A binder approaching this actinomycete globin meets a helical surface of mixed character. Isoleucine, methionine and alanine side chains lie among lysines and glutamates, so the problem is to cover greasy surface without stranding a charge. The binder is a nanobody, numbered sequentially along its chain rather than by an antibody scheme. All structures and binding changes here are computed predictions, not measurements.

Target: MKQPSENQESAPGSLHELVGNQWFVDLVERFYQGIESDPLLRPMYPEDLTDSKKWLTLFLQQYWGGQHKYQELRGHPQLRMRHMPFEISSAESIAWMKHMTFAVKQGELPLEIEENVLEYFAKTAEHMINKNETGLIL

Starting nanobody: EVQLVESGGGLVQAGGSLRLFCAASGFTFSDDFMAWLRQAPGKRREWVALISDSGTKFYADSVKDRFTISRDNAKNTVSLQMNSLKPEDTAIYFCARVDVRNQFLWGQGTQVTVSS

The predicted pose of the binder on its target:
Amino acid sequence: MKQPSENQESAPGSLHELVGNQWFVDLVERFYQGIESDPLLRPMYPEDLTDSKKWLTLFLQQYWGGQHKYQELRGHPQLRMRHMPFEISSAESIAWMKHMTFAVKQGELPLEIEENVLEYFAKTAEHMINKNETGLIL
Amino acid sequence: EVQLVESGGGLVQAGGSLRLFCAASGFTFSDDFMAWLRQAPGKRREWVALISDSGTKFYADSVKDRFTISRDNAKNTVSLQMNSLKPEDTAIYFCARVDVRNQFLWGQGTQVTVSS
Repeated sequence: MKQPSENQESAPGSLHELVGNQWFVDLVERFYQGIESDPLLRPMYPEDLTDSKKWLTLFLQQYWGGQHKYQELRGHPQLRMRHMPFEISSAESIAWMKHMTFAVKQGELPLEIEENVLEYFAKTAEHMINKNETGLIL
Repeated sequence: EVQLVESGGGLVQAGGSLRLFCAASGFTFSDDFMAWLRQAPGKRREWVALISDSGTKFYADSVKDRFTISRDNAKNTVSLQMNSLKPEDTAIYFCARVDVRNQFLWGQGTQVTVSS
């Protein structure tokens, strides 16, 4: 078993400290598996999803306290739907949130942390609609 | 045939409460995300609350801590408890079902009017 904590148990300062880089890779893979089979969302993404997965993974790793590779490669991070030529409606936002909810719940987080992560994604999904922006969230 | 019918709308004073109901028929309720959305005059339809198949709840910032979504799988219903209502909550409220393949079904809506 692992761990005792050392002589001091402190919560991780970030989700990234708690789960590490691979957790985000796995999250994004599960999320995109949902996107691939979704007739509403799939047309909004490029035919090859390799870059979409890469950038979303790097963004989430940085946002939750990891290395700043996303910002170094793409500038100041903002989670949006990238490369989408279409206006985002409530239907797309809900579908996006449903796929992300499934992906997060398979990640075996402690309940309180899972709720915080899901709340972030729910705000993101709401932001896509209420701002009426043309950006694409990968 | 899959159908959603909303009810419970009406006129209420600011600060008041209403409870909306959504009855679903023609599908297995327990596997689906359910949602409440609203559309104010001249505005786009926006979701205000979601509830997952496992009962996890999500709320738009504008309604958080005032609205509560609930589901009753045995009765095939979803409800929205709306407290501390404000005039800006005035809208047509729609129930929506999102199945496992993300196919959407919308109800006809129920009007909520909040007077100041």

At the outset, the binder's framework residues Leu37 and Trp47 lie against the target's Ile94, as do Leu50 from CDR2 and Phe104 from CDR3. The binder's Arg44 and Lys64 form salt bridges with the target's Glu87 and Glu119. Each candidate is made from the best design so far and compared with it.

The first candidate changes Asp53 to Glu in CDR2 and Gln103 to Glu in CDR3, neither of which steadily touches the target. Predicted affinity rises. The glutamates make no steady contact either, and a few framework contacts lapse, so the interface does not explain the gain. Both mutations are kept.

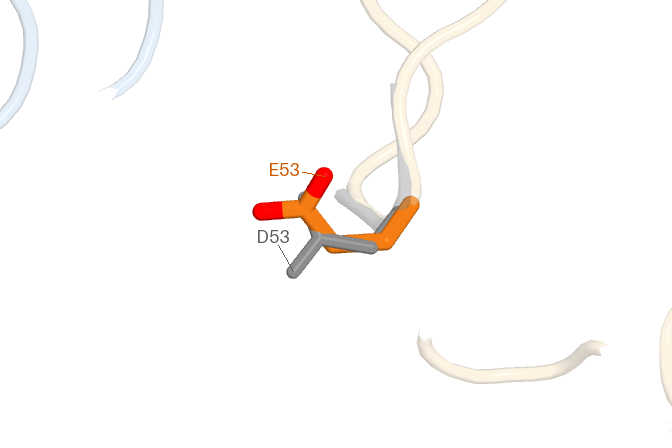
Asp53 to Glu, with the old side chain gray and the new one orange; target residues, blue in these close-ups, are too distant to appear. Dashes in these pictures mark polar contacts in a single prediction; some don't hold up in repeat predictions, and the text doesn't count them.

Next come Phe33 to Arg in CDR1 and Val100 to Leu in CDR3. The phenylalanine rests against the target's Lys98 and Thr101, while the valine only grazes Lys98. This candidate is expected to be a much weaker binder, and it has no reliable docked position. Arginine may be repelled by Lys98, though the leucine could also be responsible.

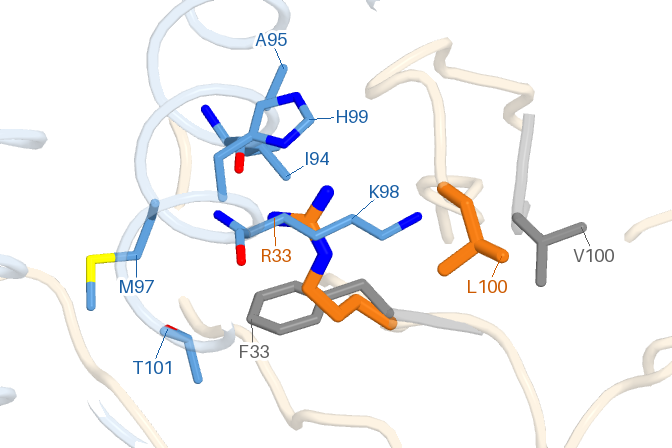
Phe33 to Arg and Val100 to Leu, overlaid on the earlier pose near the target's Lys98 and Thr101.

Phe58 to Leu in CDR2 is paired with Arg101 to Ile in CDR3. The ring covers the target's Met97, Leu118 and Ala122, whereas the arginine just brushes Pro39. Predicted affinity falls sharply, and the binder cannot be placed with confidence. Leucine may be too small for that nonpolar patch, but its effect is not isolated.

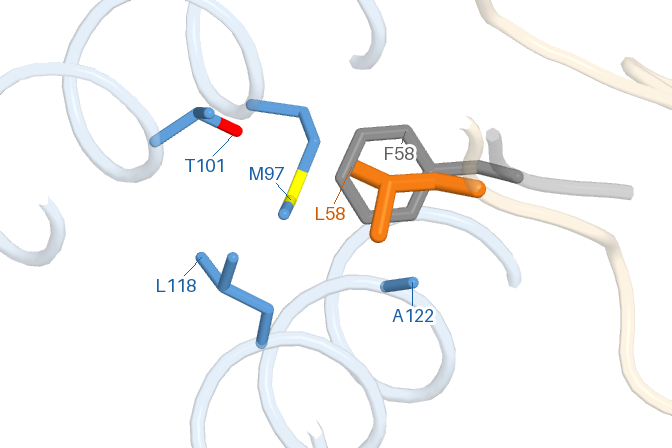
Phe58 to Leu beside the target's Met97, Leu118 and Ala122.

Ala35 to Gly removes a CDR1 methyl group in marginal contact with the target's Ile94. The mutation is predicted to be strongly deleterious. Glycine makes no steady contact, and although some packing appears elsewhere, the binder's Arg45 and Trp47 lose their backbone hydrogen bonds to the target's Ser90. The methyl may help hold this face of the nanobody in shape.

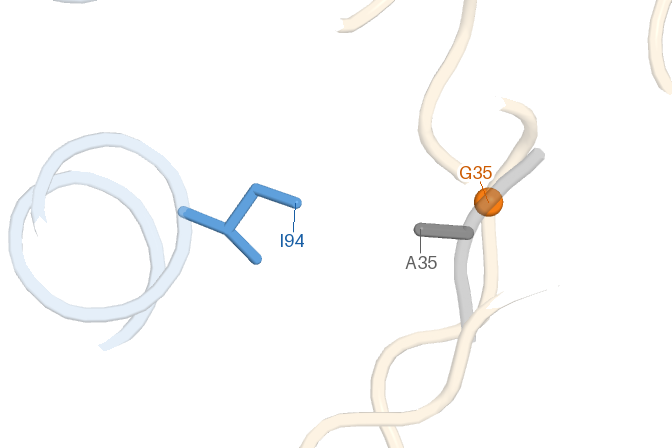
Ala35 to Gly near the target's Ile94.

Asp31 to Asn neutralizes a CDR1 residue with no lasting target contact. The result is expected to be a stronger binder. Asparagine also stays clear of the target, and the binder's Arg44 loses its salt bridge to Glu87, so the contacts offer no explanation. Asn31 joins the best design so far.

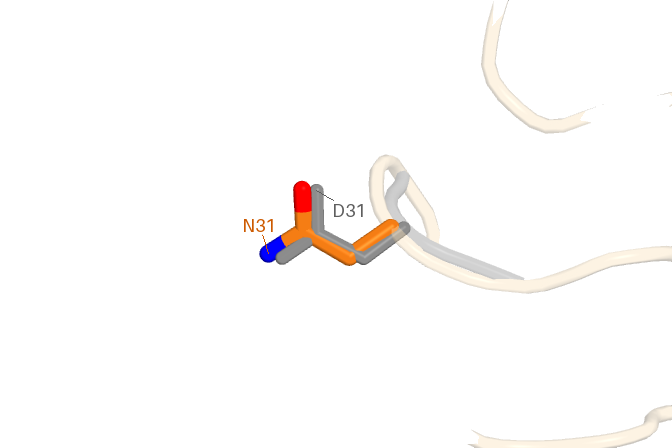
Asp31 to Asn, with no target residue near enough to draw.

Phe104 to Met replaces a ring that sits against the target's Ala91, Ile94 and Ala95. Predicted affinity falls. Methionine reaches only the first two, and despite gains elsewhere, the binder's Phe33 and Leu37 lose touch with Ile94. A flexible, unbranched chain may support this hydrophobic cluster less well.

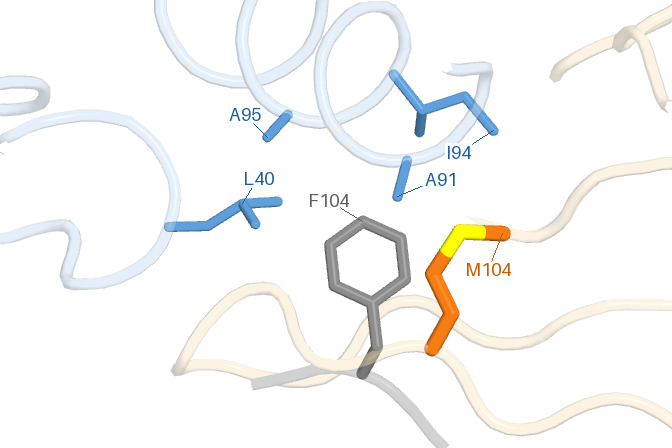
Phe104 to Met among the target's Ala91, Ile94 and Ala95.

Another candidate combines Ser54 to Val in CDR2 with Asn102 to Met in CDR3. The serine skims the target's Lys105; the asparagine touches Asp38 and hydrogen-bonds to Lys98. The pair is predicted to be highly deleterious, and no dependable pose emerges. Losing the amide's hydrogen bond is a plausible cause, though the valine may contribute.

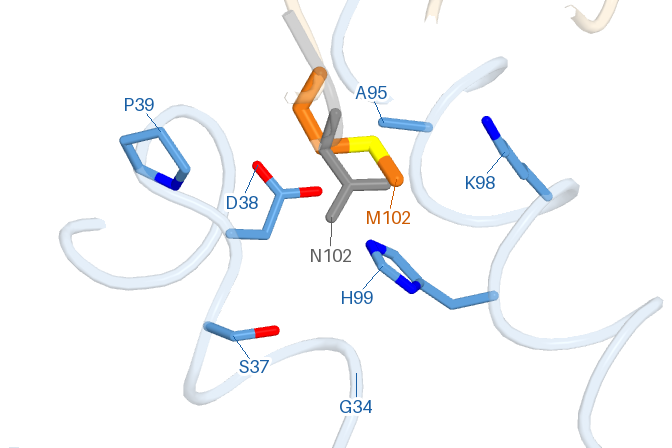
Asn102 to Met near the target's Asp38, Lys98 and His99.

Ser54 to Gly and Phe104 to Ser shrink the side chains facing, respectively, the target's Lys105 and its patch around Ile94. Predicted affinity falls steeply, leaving the binding mode uncertain. A small polar serine would probably leave the patch uncovered, although the glycine's share is unknown.

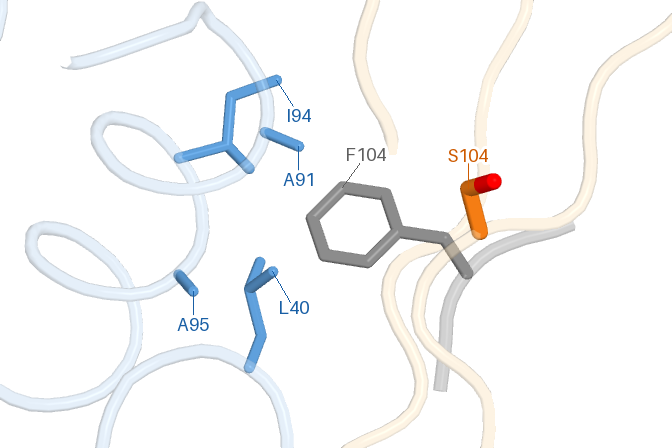
Phe104 to Ser, overlaid on the earlier pose by the target's Ala91, Ile94 and Ala95.

Now Phe33 to Ile accompanies Asn102 to Leu. The ring currently contacts the target's Ile94, Lys98 and Thr101, and the amide meets Asp38 and Lys98. A far weaker binder is expected. The nanobody docks differently, with Ile33 against the target's Glu112 and Leu102 among Trp64, Ile113, Asn116 and Val117. Giving up both a ring and a polar group may leave too little to favor the original site.

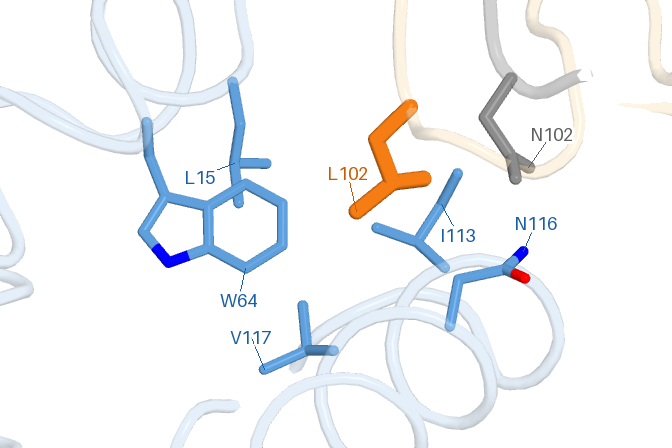
Asn102 to Leu, with the earlier binder overlaid on the new pose by the target's Trp64, Ile113 and Val117.

Phe33 to Trp alters the same ring, while Arg101 to Asn replaces the residue at the fringe of the target's Pro39. Together they are predicted to be beneficial. Trp33 spans the target's Met97, Lys98 and Thr101, Asn101 has no steady partner, and the binder's Asn102 gains hydrogen bonds to the target's Asp38 and His99. The broad indole plausibly suits the methionine and the lysine's hydrocarbon stem, but credit belongs to the pair. Both are carried forward.

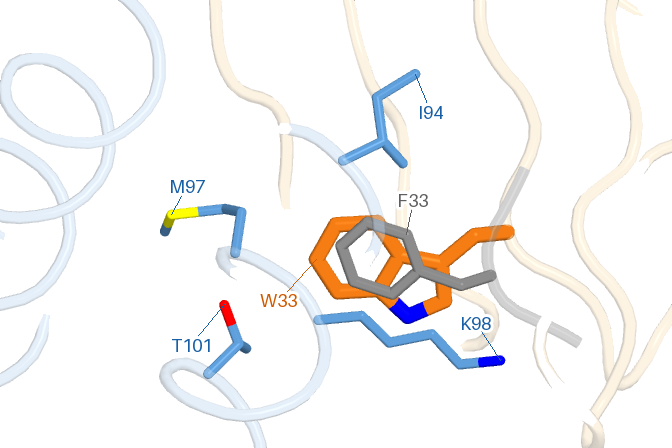
Phe33 to Trp beside the target's Met97, Lys98 and Thr101.

Trp33 to Glu is then tried with Asp99 to Trp in CDR3. The indole has the contacts just described, and Asp99 hydrogen-bonds through its backbone to the target's Lys98. Predicted affinity falls greatly, with no trustworthy placement. Glutamate probably cannot replace the ring's packing, and a tryptophan at 99 may crowd the loop.

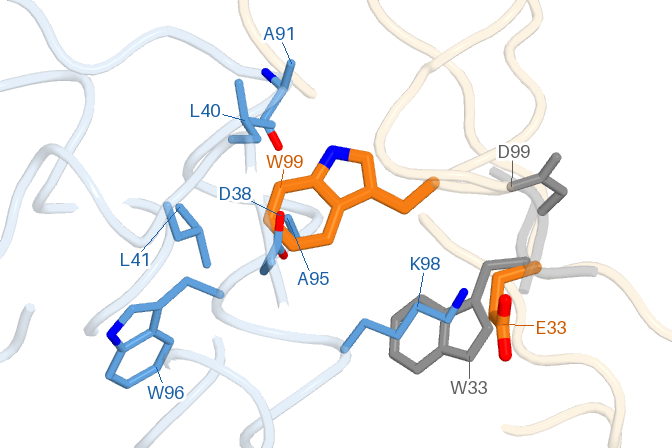
Asp99 to Trp and Trp33 to Glu, overlaid on the earlier pose near the target's Ala95 and Lys98.

Asn102 to Glu changes a residue that now hydrogen-bonds to the target's Asp38, Lys98 and His99 and touches Ala95. This mutation is predicted to be deleterious. Glutamate holds no steady contact, and the binder's Asp99 loses its bond to Lys98. The carboxylate cannot donate hydrogen bonds and is probably repelled by Asp38.

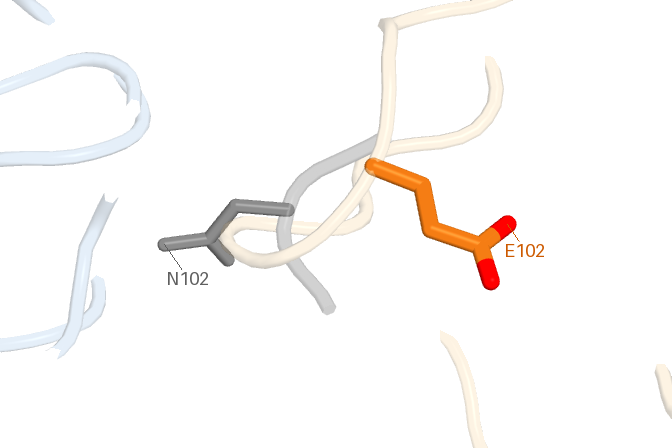
Asn102 to Glu, with the earlier binder overlaid on the new pose and no target residue in range.

Trp33 to Glu returns alongside Leu50 to Trp, altering both the contact with the target's Met97, Lys98 and Thr101 and the leucine's contact with Ile94. The candidate is expected to bind far more weakly and finds no convincing pose. Glu33 is again a suspect, but an indole at 50 might also be too bulky.

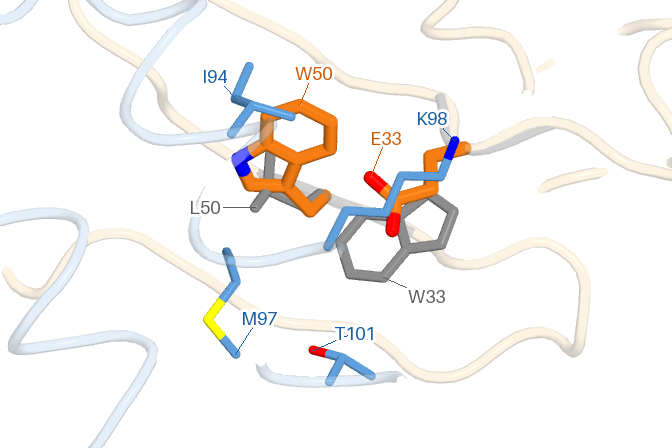
Trp33 to Glu and Leu50 to Trp, overlaid on the earlier pose by the target's Ile94, Met97 and Lys98.

Trp33 to Tyr, made alone, puts a different aromatic group at the target's Met97, Lys98 and Thr101. Predicted affinity falls markedly. Tyrosine retains only the Lys98 contact. Since phenylalanine reaches more of this surface, size is unlikely to be the whole reason; the hydroxyl may be poorly accommodated.

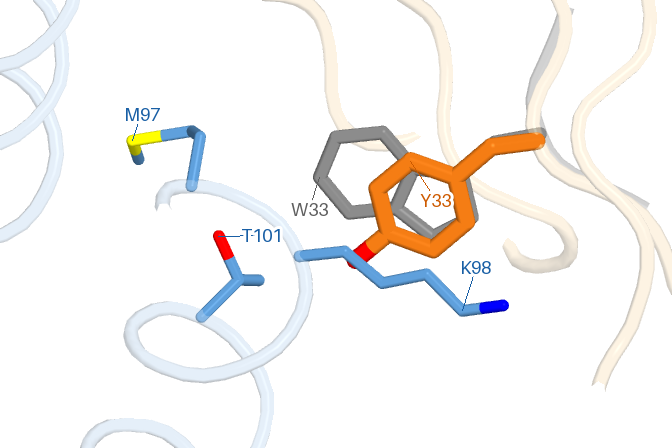
Trp33 to Tyr beside the target's Met97, Lys98 and Thr101.

Leu50 to Asp comes with Asp99 to Gly, affecting the packing against the target's Ile94 and the residue whose backbone bonds to Lys98. The combination is predicted to be severely deleterious, and its docking is unresolved. Burying a carboxylate against isoleucine would be costly, and glycine may loosen CDR3.

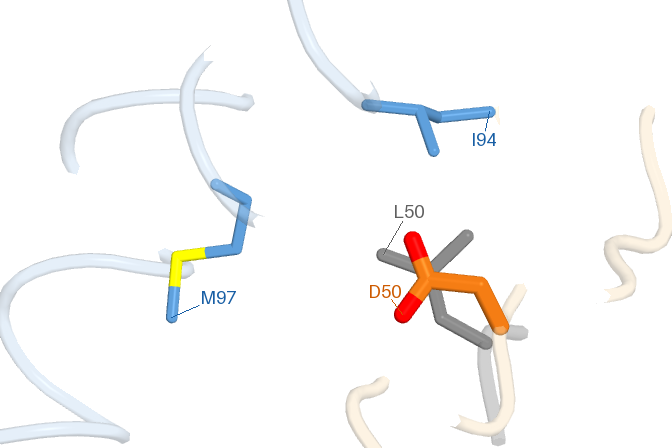
Leu50 to Asp near the target's Ile94 and Met97.

Asn102 to Tyr replaces the amide bonded to the target's Asp38, Lys98 and His99. It is predicted to be neutral. Tyrosine lies against all three and Ala95, keeping a hydrogen bond to His99, so added packing seems to offset the lost bonds. Asn102 stays.

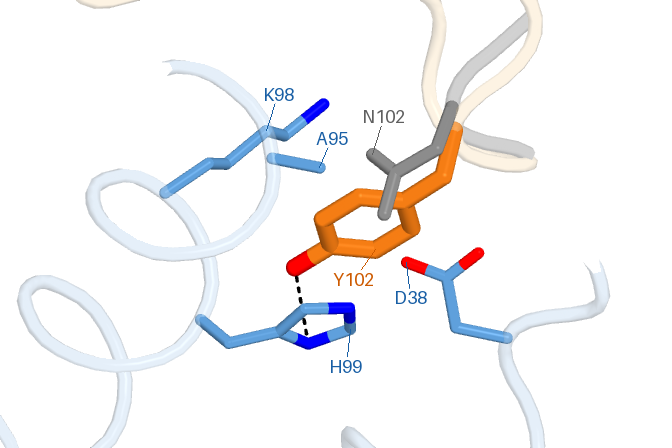
Asn102 to Tyr among the target's Asp38, Ala95, Lys98 and His99.

Phe104 to Leu exchanges a ring now touching the target's Ala91 and Ile94. Predicted affinity is essentially unchanged. Leucine keeps both contacts and adds Ser90, suggesting that a compact, branched hydrophobe can substitute where methionine does less well. Phe104 is retained.

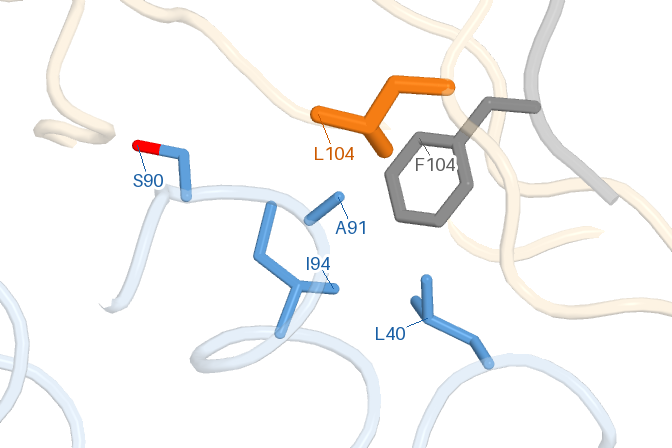
Phe104 to Leu beside the target's Ser90, Ala91 and Ile94.

The overall best design carries Asp31 to Asn, Phe33 to Trp, Asp53 to Glu, Arg101 to Asn and Gln103 to Glu. It is expected to be a much stronger binder than the starting nanobody, and its interface is predicted with confidence.

Final nanobody: EVQLVESGGGLVQAGGSLRLFCAASGFTFSNDWMAWLRQAPGKRREWVALISESGTKFYADSVKDRFTISRDNAKNTVSLQMNSLKPEDTAIYFCARVDVNNEFLWGQGTQVTVSS

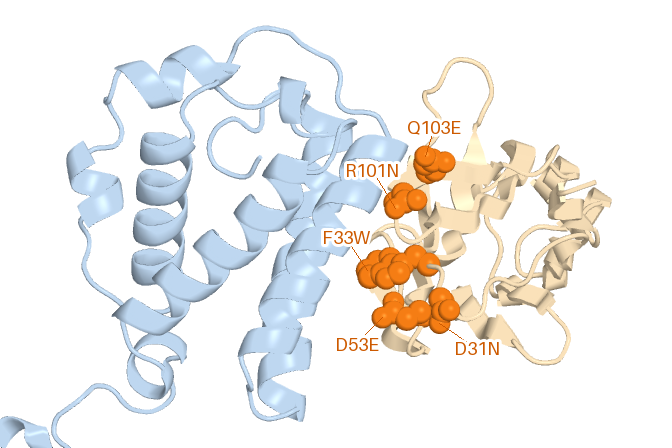
The final complex, with the target pale blue, the binder pale orange and the mutated side chains as orange spheres.

For this target, the predictions favor a nonpolar center with a polar rim. The binder's Trp47, Leu50 and Phe or Leu at 104 cover the target's Ile94, with Ala35 rather than glycine nearby. Tryptophan at 33 spans the target's Met97, Lys98 and Thr101, and Phe58 covers Met97, Leu118 and Ala122, though its importance is never tested alone. Position 102 suits an uncharged hydrogen-bonding side chain, Asn or Tyr, facing the target's Asp38 and His99. Around the edge, the binder's Arg44, Thr56 and Lys64 pair with the target's Glu87, Lys105 and Glu119, and backbone bonds hold Ser90 and Lys98. The predictions argue against Tyr at 33, Glu at 102 and Met at 104 and, on the weaker evidence of paired mutations, against charged or small polar side chains in the nonpolar center.